# Mutating a nanobody against a DUF2917 domain-containing protein

The target is a DUF2917 domain-containing protein from Xanthomonadales.

Target sequence: MGLSDAPIASRAKGTISGWEPGTEFSLENGQVWKVLKGKLRLDSPRESPEIRVVPGIAGRWFLEVDPELPKARVYRID

Starting nanobody, numbered sequentially rather than by an antibody scheme: QVQLQESGGGLVQSGGSLRLSCAASRNTGILTYMGWYRQAPGNQRELVASITDRGTTKYVDSVKGRFTISRDIAENTVYLQMNSLNPEDTAVYYCKGNWIGYDDWLSYWGKGTQVTVSS

A model of the two together, with the target as the first chain:
């Protein structure tokens, strides 16, 4: 249980136009995640998109706005 | 380093079928996405079909009902069954995989396999 976690699915609050280190994602499930690594500008803004926060190795987490696009390395701050 | 190896391309008559395969040379992390893309001369590379770690599939409209993407988790392999081929399907087909590695997000492309559909 403590060594592996399931992906967290939620709708993000507001509009996502991209991200960079320091960007905060507020999710409708009440969680807030902050970008540690990764930068991307979206071609089109995504309004309240369904997103996933996917567990990686050794307690790391990655935020996925779109499966085809780069993911952001994130950590929880709420 | 991960290598993606496509196979199954070739020359086929219009109306025919081909099955493409894409295998990863080793486990590179947590696989989250695999997709097939194609590029004809003078065009941009375009998505053809994709499948996620949850099994969600996506297809470009021009191949819906004709192409089927699938995966074999045990073999670390993704397939593209291409039926009812026509000359406009002629292209180099590329496999792409997205993984979560140790400290970063990873993406690798295969070298491509030629598909040629004659009329």
């Amino acid at each position: 249980m403590g060594l592996s976690d399931a992906p967290i699915a939620s709708r993000a609050k507001g509009t996502i136009s991209g991200w960079e280190p320091g960007t905060e994602f507020s999710l409708e499930n009440g969680q807030v995640w902050k970008v540690l690594k990764g930068k991307l500008r979206l071609d089109s803004p995504r309004e309240s998109p369904e997103i996933r926060v996917v567990p990686g190795i050794a307690g790391r987490w990655f935020l996925e706005v779109d499966p085809e696009l780069p993911k952001a390395r994130v950590y929880r701050i709420d | 380093q991960v290598q993606l190896q496509e196979s199954g391309g070739g020359l086929v008559q219009s109306g025919g079928s081909l099955r493409l395969s894409c295998a990863a040379s080793r486990n590179t992390g947590i696989l989250t996405y695999m997709g097939w893309y194609r590029q004809a001369p003078g065009n941009q590379r375009e998505l053809v079909a994709s499948i996620t770690d949850r099994g969600t599939t996506k297809y470009v409209d021009s191949v819906k009902g004709r192409f089927t993407i699938s995966r074999d988790i045990a073999e670390n392999t993704v397939y593209l069954q291409m039926n009812s081929l026509n000359p406009e399907d002629t292209a180099v087909y590329y496999c792409k995989g997205n993984w979560i590695g140790y400290d970063d997000w990873l993406s690798y492309w295969g070298k491509g396999t030629q598909v040629t559909v004659s009329s």

All structures and outcomes here are computed, and none is measured.

## CDR3 and the target's basic residues

Round 1 mutates Y to N at position 102 of the starting nanobody. Compared with the template, meaning the best design so far, this binder shows a large loss of predicted affinity. Binder Y102 lies against target I57 and R60 and hydrogen bonds to R60 through both backbone and side chain. With N, no reliable complex emerges, suggesting that a small amide cannot replace the ring.

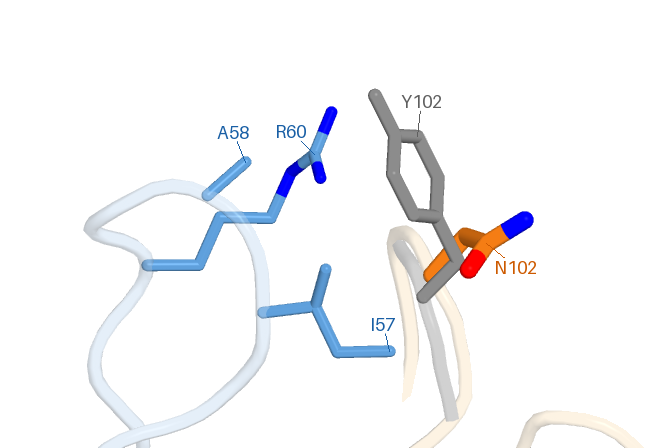
Y to N at position 102 near target I57, A58 and R60, with the old side chain gray, the new one orange and target residues blue. Throughout, dashed lines are the polar contacts of just the one model drawn; only those that persist from model to model count as bonds in the text.

Round 2 combines R to E at position 54, W to Y at position 99 and D to N at position 104. Calculations indicate that the set is roughly neutral toward complex formation, and the template stays. Binder E54 replaces a like-charge pairing with a salt bridge to target R52, and binder Y37 and N98 gain contacts with target E68. However, N104 gives up the salt bridge to target K37, so gains and losses may cancel. Neither residue at position 99 makes lasting contact.

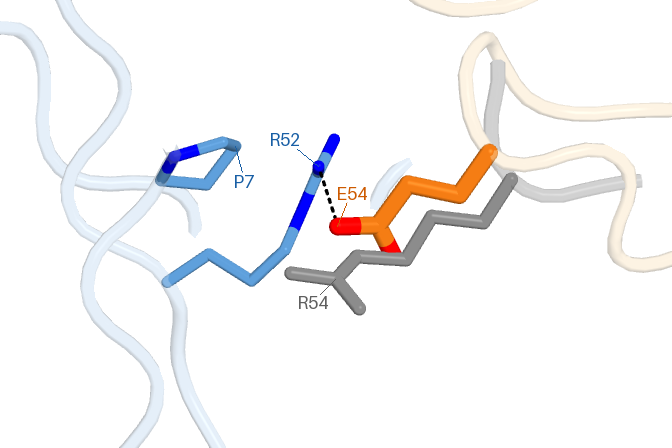
R to E at position 54, with target P7 and R52.

Round 3 mutates D to Y at position 103. In this variant, the modelled interaction with the target is weakened. Binder D103 forms salt bridges with target R60 and R73, whereas Y only rests against R60. Binder I30 and Y102 also lose their packing against target G56 and R60, respectively. This basic patch appears to need charge more than bulk.

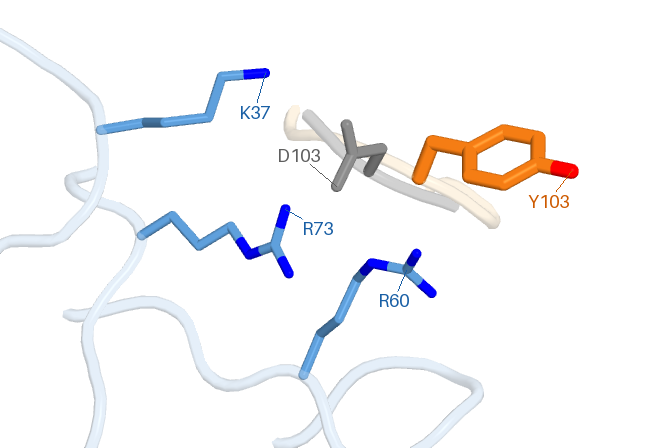
D to Y at position 103, with target K37, R60 and R73.

## The CDRs around target R52, P67 and F62

Round 4 pairs Y to L at position 33 with D to S at position 53. Predicted recognition of the target is poorer. Binder L33 still covers target P67 and E68, and S50 gains a hydrogen bond to E68. But binder S53 cannot keep the salt bridge to target R52, and T32 loses its hydrogen bond to target K71. These losses are plausible causes, though neither mutation is isolated.

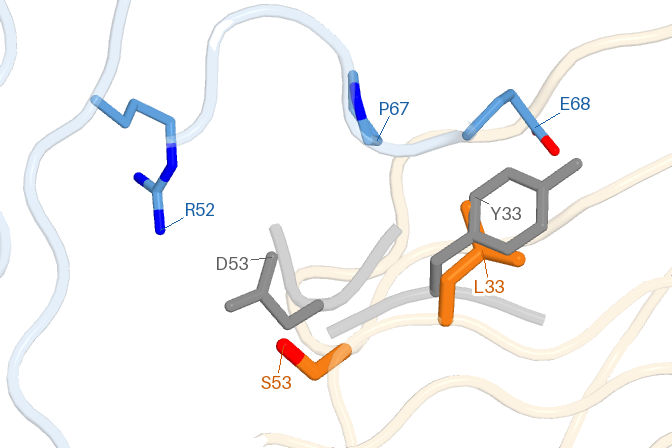
Y to L at position 33 and D to S at position 53, with target R52, P67 and E68.

Round 5 combines L to V at position 31, Y to F at position 33 and R to E at position 54. The mutant is expected to bind more avidly than the template, and all three mutations carry forward. Binder V31 makes no lasting contact, and F33 keeps the packing against target P67 and E68 without a hydroxyl. E54 again pairs with target R52, while binder D104 loses its bridge to target K37. Relieving repulsion probably helps, but E54 brings no net gain in round 2, so it cannot take sole credit.

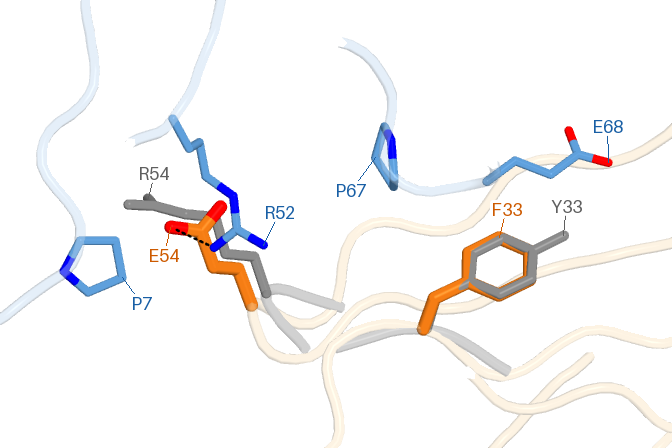
Y to F at position 33 and R to E at position 54, with target P7, R52, P67 and E68.

Round 6 combines F to W at position 33, E to D at position 54 and D to E at position 104. Against the new template, this binder shows a loss of predicted affinity. Binder W33 retains its contacts with target P67 and E68, but the shorter D54 no longer bridges to target R52. E104 only grazes target F62. Binder I100 loses its packing against target K71, while D103 gains some against target K37. Reach may matter at position 54, though the effects cannot be separated.

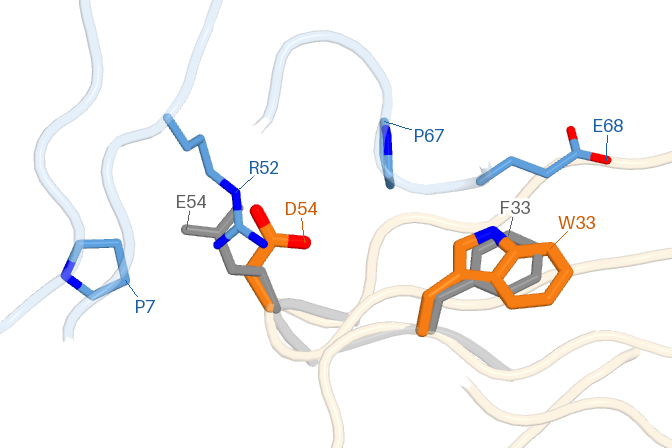
F to W at position 33 and E to D at position 54, with target P7, R52, P67 and E68.

Round 7 mutates D to N at position 104. Calculations indicate that this is about neutral toward complex formation, and it is not kept. In this template, binder D104 only brushes target K37 and F62, and N104 still brushes F62, so there seems little to lose by removing the charge.

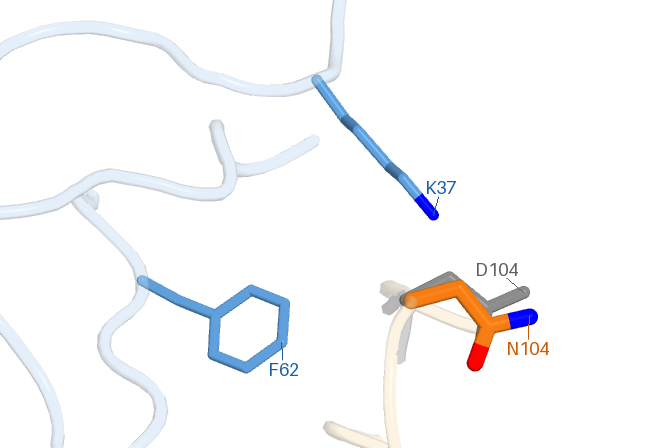
D to N at position 104, with target K37 and F62.

Round 8 combines F to W at position 33, G to D at position 101 and Y to S at position 102. The computed interaction is greatly weakened. The binder can no longer be placed with confidence. Losing the Y102 ring would fit round 1, but the larger W33, or an acid replacing binder G101 beside hydrophobic target I57 and F62, could also contribute.

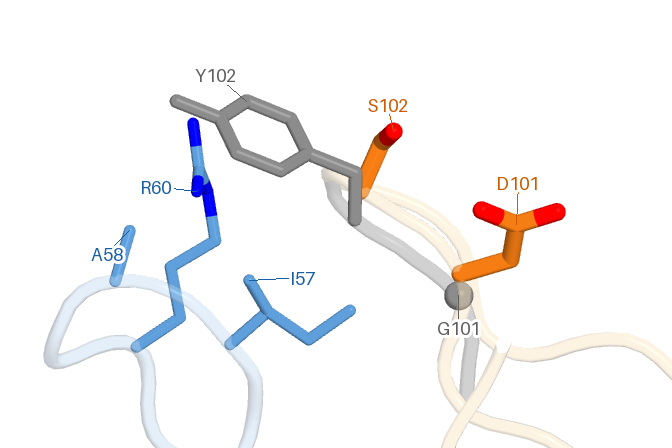
Y to S at position 102 and G to D at position 101, with target I57, A58 and R60.

## The target's P67 to K71 loop and its surroundings

Round 9 mutates N to D at position 98. Predicted recognition of the target is much poorer. Binder N98 hydrogen bonds to the backbone of target P67, while D98 only skims P67 and K71. Binder T32 loses its hold on target K71 and Y37 its hydrogen bond to target E68, although binder K58 gains a salt bridge to E68. A carboxylate cannot donate a hydrogen bond as an amide does, which probably unsettles this network.

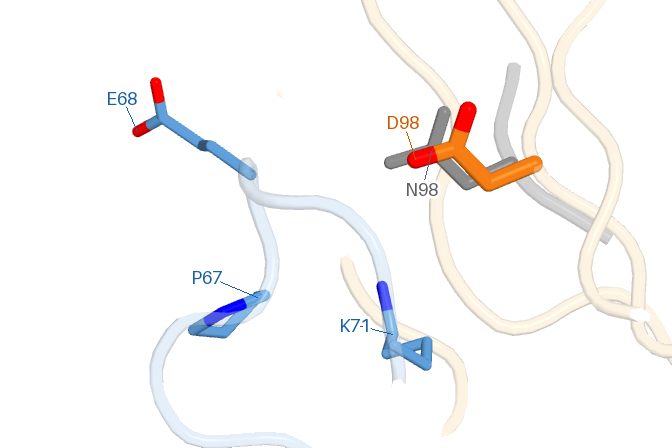
N to D at position 98, with target P67, E68 and K71.

Round 10 pairs I to T at position 30 with F to I at position 33. The mutant is expected to bind far less avidly than the template. Binder I30 normally sits against target G56, and F33 against target P67 and E68. The variant has no dependable binding mode, and either mutation could be removing useful nonpolar surface.

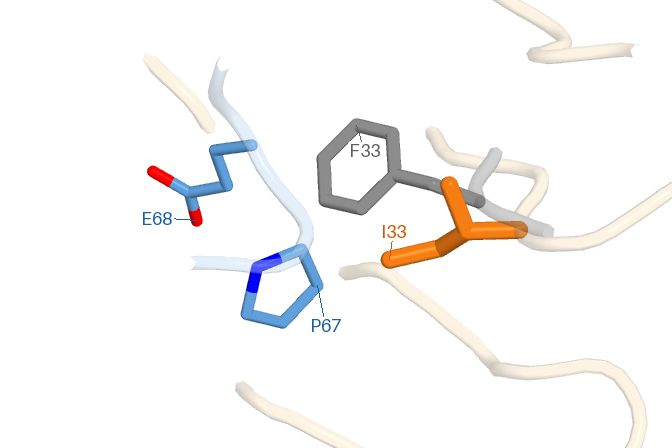
F to I at position 33, with target P67 and E68.

Round 11 mutates T to S at position 32. Relative to the template, the binder shows a large loss of computed affinity. S32 keeps the hydrogen bond to target K71 but not the packing against it. The methyl group of T therefore appears important, perhaps by fitting against the lysine's hydrocarbon stem.

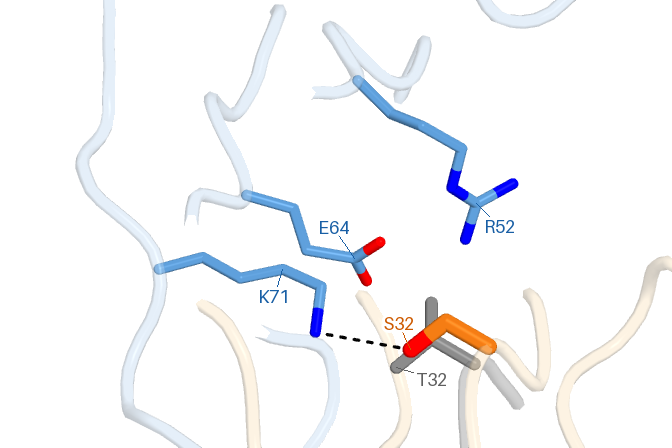
T to S at position 32, with target R52, E64 and K71.

Round 12 mutates D to Y at position 53. Calculations indicate that this strongly disfavors complex formation. The salt bridge to target R52 disappears, leaving the ring in only glancing contact with target P7. Together with round 4, this suggests that position 53 needs its negative charge.

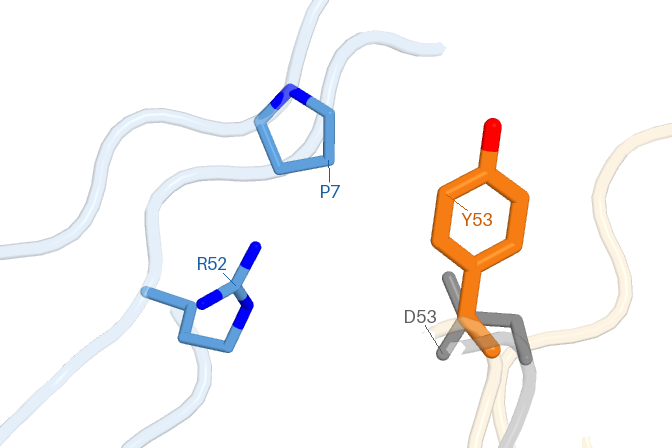
D to Y at position 53, with target P7 and R52.

Round 13 mutates F to N at position 33. The modelled interaction is severely weakened. Binder F33 covers target P67 and E68, whereas the N variant yields no trustworthy arrangement. Aromatic rings stack well on proline, and a small polar group probably cannot supply that surface.

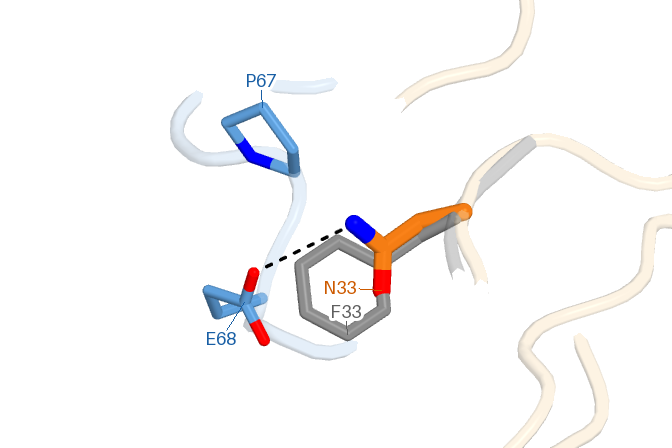
F to N at position 33, with target P67 and E68.

## The flanks of CDR1 and CDR3

Round 14 mutates G to L at position 29. Predicted recognition of the target is better, and this variant becomes the template. Neither residue makes lasting contact, but binder D104 regains its salt bridge to target K37. Replacing glycine may restrict CDR1 flexibility, though the contacts offer no direct explanation.

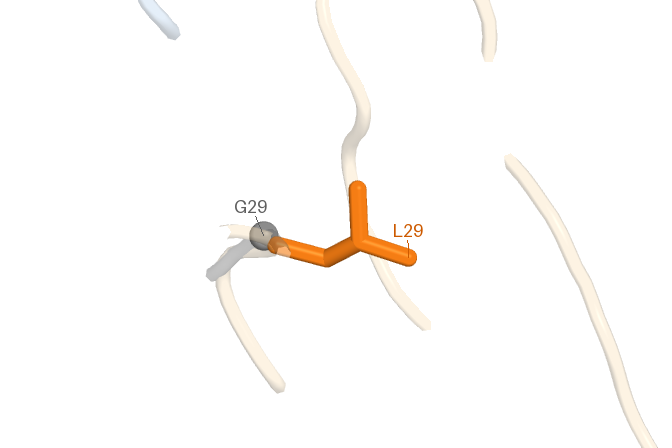
G to L at position 29, with no target residue close enough to draw.

Round 15 pairs W to Y at position 99 with L to F at position 106. The mutant is expected to bind more avidly than the template, and both mutations carry forward. Neither position steadily engages the target before or after, but binder W105 gains packing against target A72. The pair may adjust the shape of CDR3, with the share of each unknown.

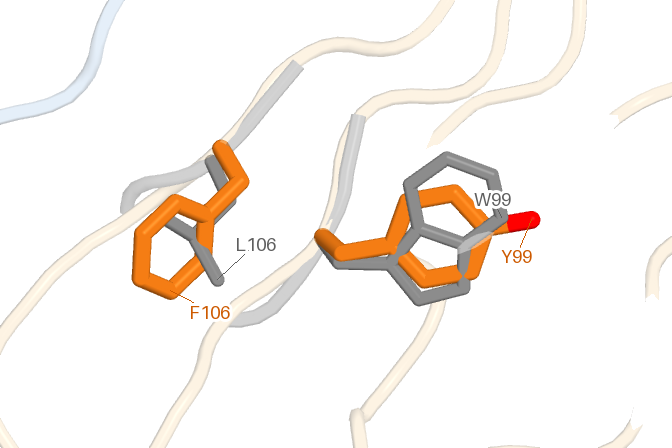
W to Y at position 99 and L to F at position 106, with no target residue close enough to draw.

Round 16 mutates N to D at position 98 on the updated template. In comparison, the binder shows a loss of predicted affinity, and N stays. Binder N98 now hydrogen bonds to the backbone of target P67 and E68, and D98 keeps neither bond. A new salt bridge from binder D103 to target K37 apparently does not compensate. As in round 9, the site seems to need a donor.

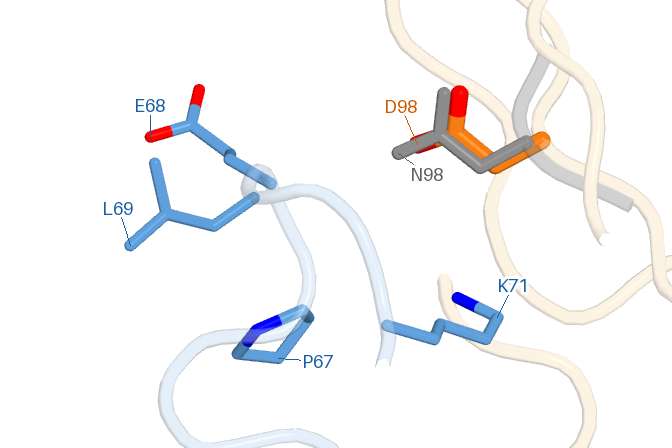
N to D at position 98, with target P67, E68, L69 and K71.

## The whole interface

The best design is the round 15 template, predicted to bind far better than the start. It carries G to L at position 29, L to V at position 31, Y to F at position 33, R to E at position 54, W to Y at position 99 and L to F at position 106.

Final sequence: QVQLQESGGGLVQSGGSLRLSCAASRNTLIVTFMGWYRQAPGNQRELVASITDEGTTKYVDSVKGRFTISRDIAENTVYLQMNSLNPEDTAVYYCKGNYIGYDDWFSYWGKGTQVTVSS

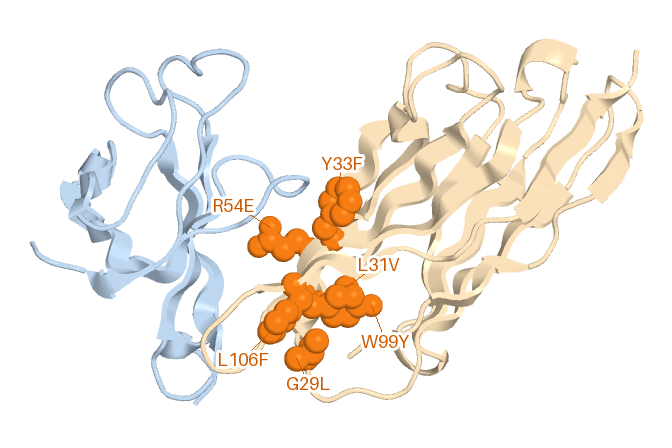
The final complex, with the target pale blue, the binder pale orange and side chains that differ from the start as orange spheres.

The predictions favor acids facing the target's arginines: binder D53 and probably E54 at R52, and binder D103 at R60 and R73. The charge of binder D104, near target K37, looks less important where tested.

They also favor aromatic rings at binder position 33, over target P67 and E68, and at position 102, against target I57 and R60. F or Y fits at 33, while L, I and W appear only in poorer combinations. Binder T32 suits target K71 with both a hydroxyl and a methyl, and N98 offers an amide to the target's loop backbone. Binder I100 and W105 add nonpolar contact around target F62 and K71, though neither is varied. Positions without steady contact, such as 29 and the pair 99 and 106, leave room for predicted gains.

The predictions argue against small polar residues at binder positions 33 and 102, aromatics replacing the acids at 53 and 103, S at 32, and D at 98.